# Fitting a minibinder to BetI

The helical site considered here on BetI, an HTH-type transcriptional regulator from Paraburkholderia xenovorans, mixes many arginines with nonpolar side chains. Arginine carries a positive charge at the end of a greasy stem, so a binder faces problems of charge and shape on the same surface.

Target sequence: MPKLGMREIRRAQLIDATLLTIDQTGLAGTTLASVAQRASISTGIVSHYFGDKDGLLEATMRHVLRDLWQATSRRRRAARADPRSKLRAVVAANFDAEQTSGPVMKTWLAFWSESMHKPQLRRLQHVNTRRLYSNLCADFSKALPRAAARRAASGLAALIDGLWLRGALSGEPFDTKAALRTANDYIDLVLASRE

Starting binder, 65 residues: MKISKKNQEKFRKLAKEFKKQGKSAQDLVEFLQKEAFESDPFVDLFIQLAQKGSLEEVVEKYFKA

Predicted complex (target, then binder):
């Protein structure tokens, strides 16, 4: 059993090693042994913390989703109270450097694929999808009637995911400025239709 | 809103505790969003509360009732 305090440090090291291993070899090439080697931690310790490859991916995705929540929360709290400012904060969080790095983007793609077949990962994807929609819908509802706010939130959520996916698949570094401009133009267009 | 009896009770207790601490409905929203990735019981609660619209709308409705 690891010592108190060392458990948190080792867990974080293993999550970082998992992100980097997926980046290098894809999920199919990722094993408990390869992650253990990258982290300079025994395979037995990795197995103890995560059980198997599915547990490792689940823990890694909980970490990625927590980081996204933290960025979203910080940006929304710091933004001006008006709906446009709050919506732009949510958009910006989804395109933070942490969310558009090569390792994180490849991990998201692996997660989405696995979630189609694995109930534990599917439940996390449900939370991820509903959280984004919920935040956008809350902000749009302050400026639009309920039905229009729901449609706008659904559209913006899809646009964020699409911009992110196209950037991730481009083979080029993610162009955050272009993604933000496109999403923010959508926000402005939708809000202007009701002013 | 089709929230199980178990999750209705959990939500009511959380809302009461947050009100007792002087915390806002928005504080409870952020707590639920955070905890949805930390434990399976909160995953289930979050999913049920956010079924049709914003979590903020649902929480505010019941927090202020």

All structures and outcomes below are predictions from a model, and none has been checked by experiment.

The starting binder meets the target through helices 2, 3 and 4 and the loop before helix 4. Each trial mutates the reference, meaning the best binder so far, and is judged against it.

## 1. What does Q26E/I47L/A50V do?

Q26E/I47L/A50V gives a predicted gain and becomes the reference. On helix 3, L47 keeps isoleucine's packing against target H126 and V127 and its backbone hydrogen bond with R130, and now also rests against that arginine. Loop position 50 goes from grazing target R130 to making a backbone hydrogen bond with it, while position 26 loses a faint contact with target R76. A closer fit around R130 may explain the gain, but no single mutation can be credited.

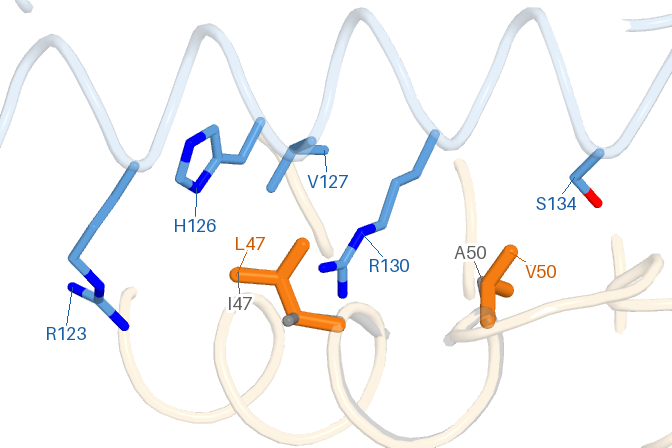
I47L and A50V near target H126, V127 and R130, with old side chains gray, new ones orange and target residues blue. Here and below, any dashes link polar atoms that lie close in one sampled model; the text goes by what most predictions agree on, which may be fewer bonds.

## 2. How does V50L fare?

With V50L the design is less likely to bind, by the model, so valine stays. Leucine keeps the backbone bond with target R130 and adds packing against R130 and S134. Meanwhile, binder F37 trades target V127 and N128 for R66 and W69. The longer loop side chain may shift how the binder sits, offsetting its new contacts.

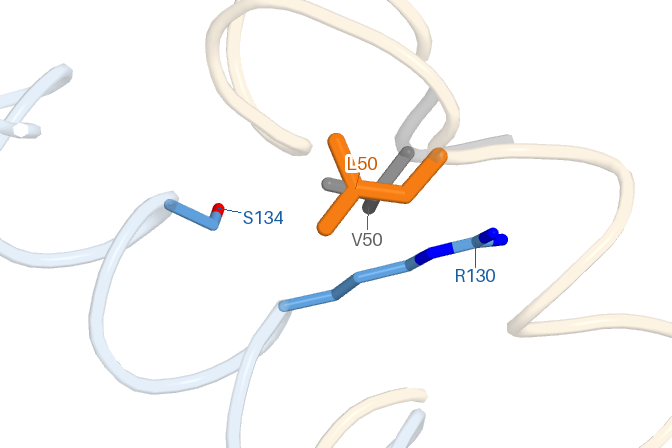
V50L beside target R130 and S134.

## 3. What follows from Q33D?

Q33D leaves the prediction about level and is not kept. On helix 2, glutamine lies against target R131 and hydrogen-bonds to N135. The shorter aspartate loses the N135 bond but gains packing and a hydrogen bond with target W69, plus a backbone bond with R131. The exchange appears roughly even.

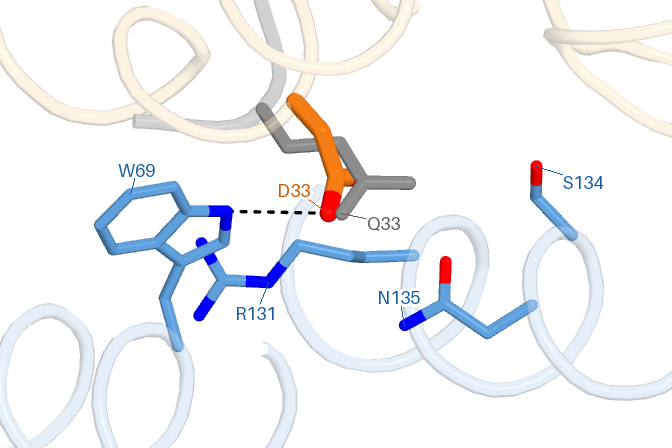
Q33D among target W69, R131 and N135.

## 4. What happens with E30L/A36G/V50I?

E30L/A36G/V50I brings a large predicted loss and is discarded. The model cannot place this binder reliably, so its new contacts are unknown. Binder E30 in the reference hydrogen-bonds to target S73 and forms a salt bridge with R77, and a leucine side chain can do neither. Glycine may also loosen helix 2, and isoleucine may crowd the loop, but these possibilities cannot be separated.

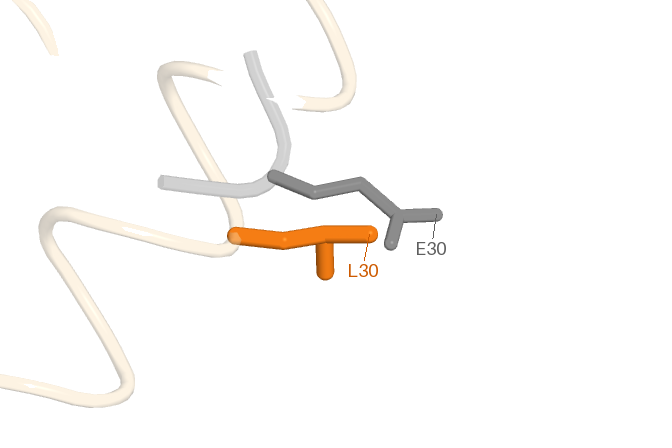
E30L, with the old binder laid onto the new pose and no target residue near enough to draw.

## 5. How does F46W/K52Y compare?

F46W/K52Y is a predicted loss, and the reference stands. Again, no dependable bound structure emerges. Binder F46 normally nestles against target V127, R130 and R131, where tryptophan's larger ring may not fit. Loop residue K52 only brushes target Y133 and R150, though its replacement could also contribute.

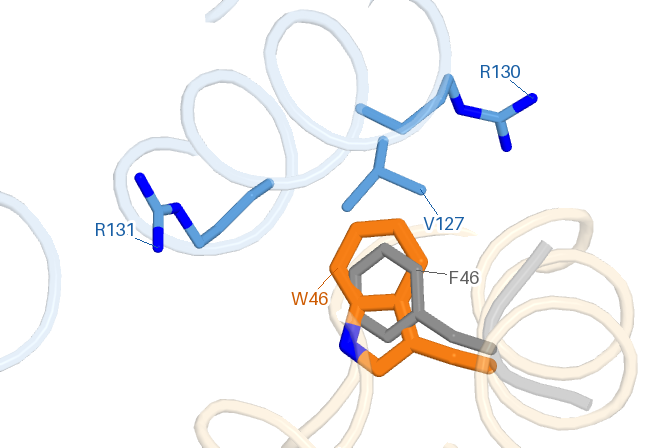
F46W with target V127, R130 and R131.

## 6. What comes of F11I/E56Q?

F11I/E56Q makes binding more likely, by the model, and both mutations carry forward. Position 11, in helix 1, has no lasting contact with the target before or after. On helix 4, Q56 gives up glutamate's salt bridge with target K142 and most of its packing against A138. Elsewhere, binder D40 no longer sits near the like charge of target E58, but the contacts offer no clear explanation for the gain.

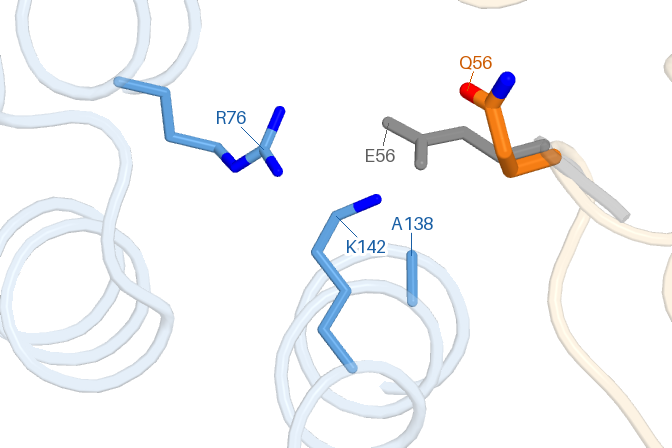
E56Q near target A138 and K142.

## 7. What is the effect of Q33V/F46V?

A predicted loss follows from Q33V/F46V, which is dropped. V33 lies against target W69 and R131 but cannot make glutamine's hydrogen bond to N135. V46 reaches only target V127, whereas phenylalanine also covers R130 and R131, and binder L47 loses its hold on R130. Uncovering the arginine stems is a plausible cost, as is losing the polar group at position 33.

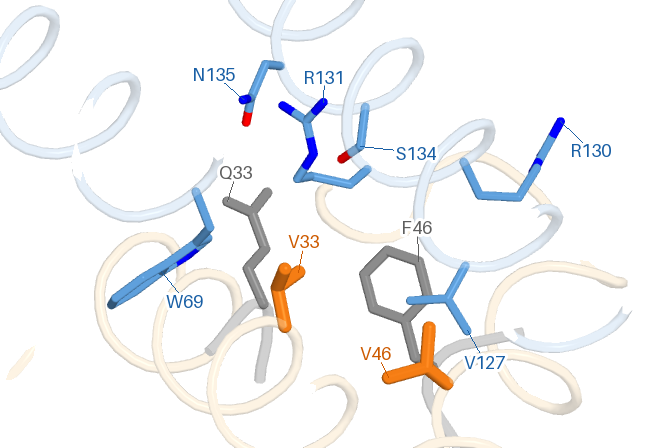
Q33V and F46V with target W69, V127, R130, R131 and N135.

## 8. Where does Q8K/Q33E/L55A lead?

Q8K/Q33E/L55A is about as likely to bind as the reference, by the model, and is set aside. Position 8 stays out of the interface. E33 remains against target R131 and hydrogen-bonds to W69 in place of N135. On helix 4, A55 keeps the backbone bond with target S134, which apparently does not need leucine. A new salt bridge from binder E26 to target R76 may balance a lost one from binder E57 to target R150.

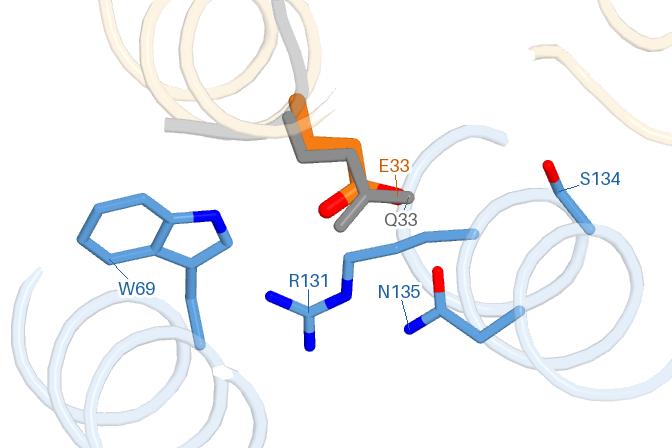
Q33E beside target W69, R131 and N135.

## 9. What does F37W change?

F37W produces a predicted loss, so phenylalanine remains. This helix 2 residue sits among target L65, R66, W69 and R131, with a backbone bond to R62. Tryptophan keeps all of these and also reaches target V127 and N128. However, binder L47 and K52 lose their backbone bonds with target R130 and Y133, respectively. The larger ring may lever helix 3 and the loop out of position.

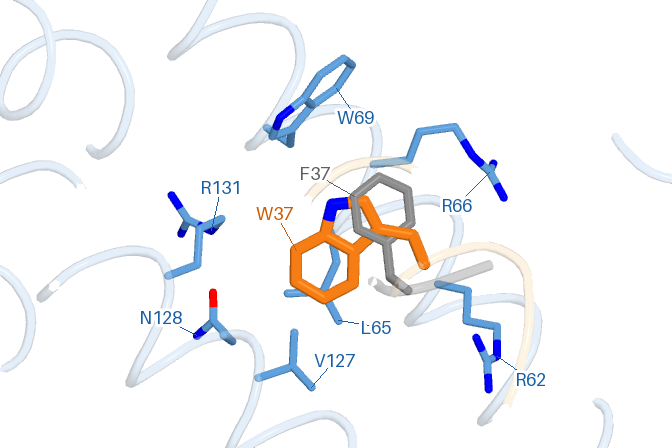
F37W among target L65, R66, W69, V127, N128 and R131.

## 10. How does Q33E/L55A perform?

Q33E/L55A yields no appreciable predicted change and is not adopted. E33 again swaps a hydrogen bond with target N135 for one with W69, and A55 retains the backbone bond with target S134. The similar outcome in trial 8 suggests that Q8K matters little. Binder L47 and K52 lose their backbone bonds here too, so those losses alone may not explain trial 9.

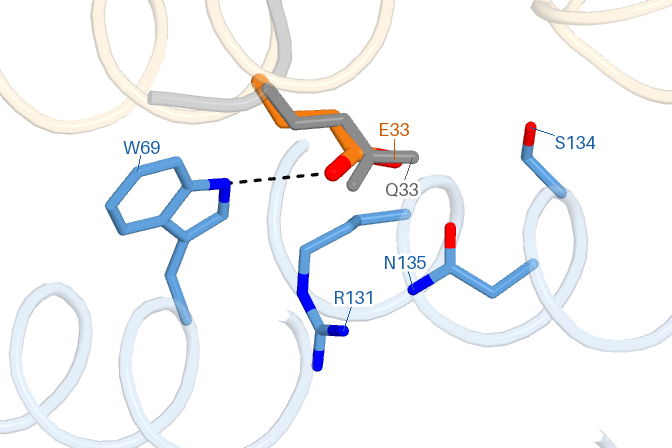
Q33E with target W69, R131, S134 and N135.

## 11. What results from D40Y/V43E?

The prediction holds steady with D40Y/V43E, and the reference is unchanged. On helix 3, Y40 gives up aspartate's salt bridge with target R62 and backbone bond with R123, leaning on R123 instead. E43 keeps valine's packing against target R123 and V127 while forming salt bridges with R62 and R123. Relocating the negative charge seems to serve these arginines about equally well.

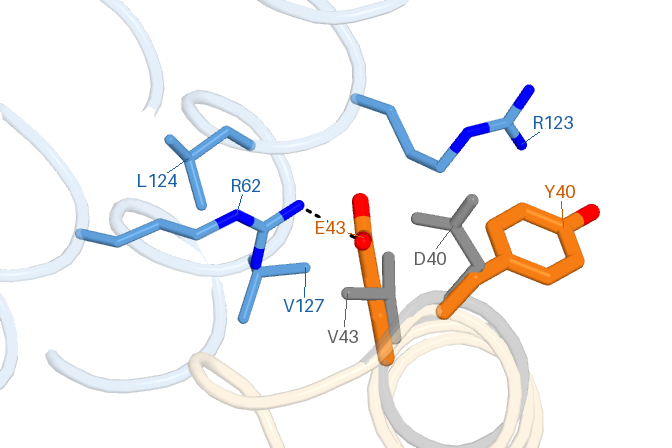
D40Y and V43E near target R62, R123 and V127.

## 12. How does V43K/K52Y turn out?

V43K/K52Y is less likely to bind, by the model, and is left behind. K43 preserves valine's packing but puts a positive charge beside target R62 and R123. At position 52, a backbone bond with target R150 replaces the one with Y133, and binder L47 loses contact with target R130. Repulsion is a reasonable suspect, although K52Y also appears in the loss of trial 5.

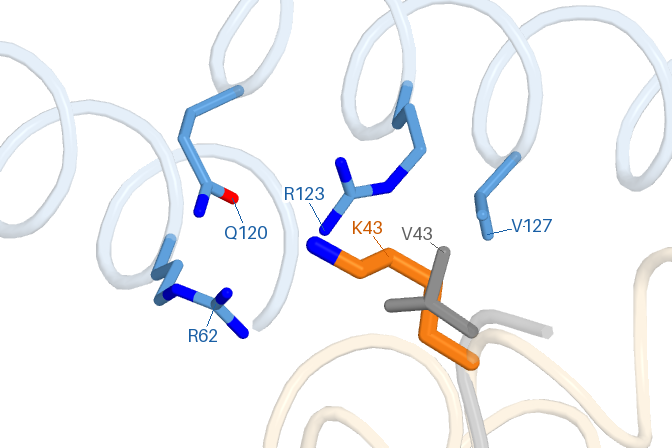
V43K beside target R62, R123 and V127.

## 13. What does F42G bring?

F42G brings a predicted gain and joins the reference. Neither residue at this helix 3 position makes lasting contact with the target. Elsewhere, binder A36 settles against target V127, while binder D40 returns to the vicinity of negatively charged target E58. Removing the ring may let the helices settle differently, but glycine usually destabilizes a helix, and the contacts leave the gain largely unexplained.

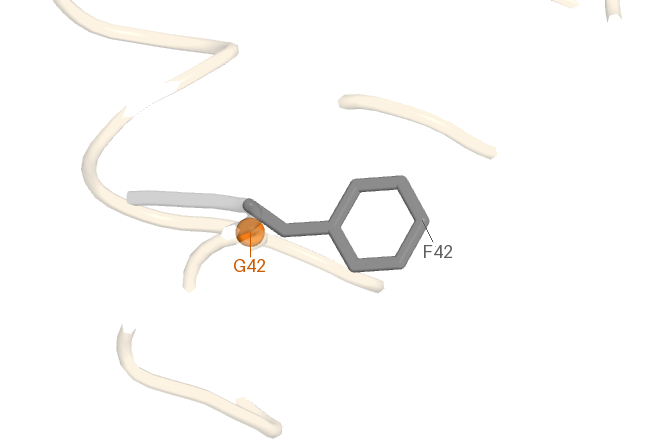
F42G, with no target residue close enough to show.

## 14. What happens with L32I/Q33E?

L32I/Q33E gives a slight predicted gain and is kept. Position 32, on helix 2, stays clear of the target. E33 retains glutamine's contacts with target R131 and N135 and adds packing and a hydrogen bond with W69. Binder A36 also gains a backbone bond with target R62. Bonding to both W69 and N135 may help, but Q33E appears in two level trials, so the benefit may depend on I32 or other differences in the binder.

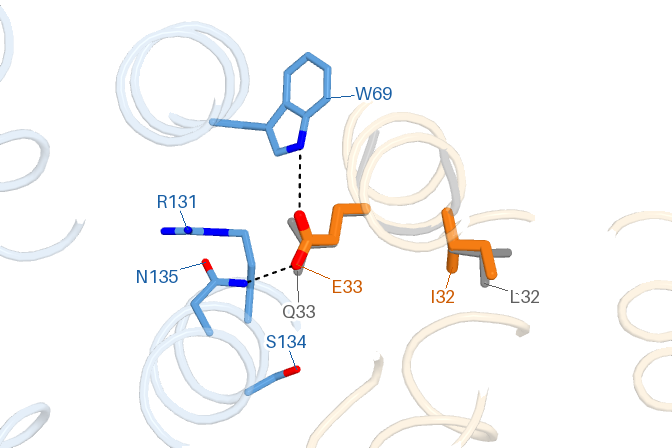
L32I and Q33E, shown with target W69, R131 and N135.

## The resulting design

The best design comes from trial 14 and carries F11I/Q26E/L32I/Q33E/F42G/I47L/A50V/E56Q. It is far more likely to bind than the starting design, by the model, and its interface is predicted with confidence.

Final sequence: MKISKKNQEKIRKLAKEFKKQGKSAEDLVEFIEKEAFESDPGVDLFLQLVQKGSLQEVVEKYFKA

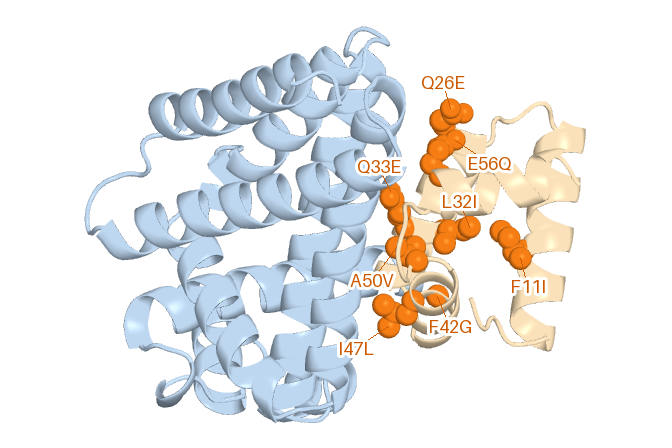
The whole final complex, with the target pale blue, the binder pale orange and side chains that differ from the start as orange spheres.

## What does BetI want from a binder?

The predictions favor a nonpolar center bordered by acidic side chains. Binder F37 and F46, supported by V43 and L47, cover target L65, W69, V127 and the neighboring arginine stems. Phenylalanine is the best-supported choice at 37 and 46, as are leucine at 47 and a compact valine at 50. The loop and the start of helix 4 add backbone hydrogen bonds with target R130, Y133 and S134.

Around this center, binder D27 and E30 pair with target R77, E38 with target R66, D40 with target R62, and E57 with target R146 and R150. Binder position 33 suits a polar side chain that can hydrogen-bond to target W69 or N135.

The predictions argue against extra bulk at 37 and 50, even when it adds contacts. Less certainly, because the mutations come in groups, they discourage resizing F46, making 30 or 33 nonpolar, and placing glycine at 36, a positive charge at 43 or tyrosine at 52. Positions without direct target contacts also deserve attention, since the predictions favor glycine over phenylalanine at 42.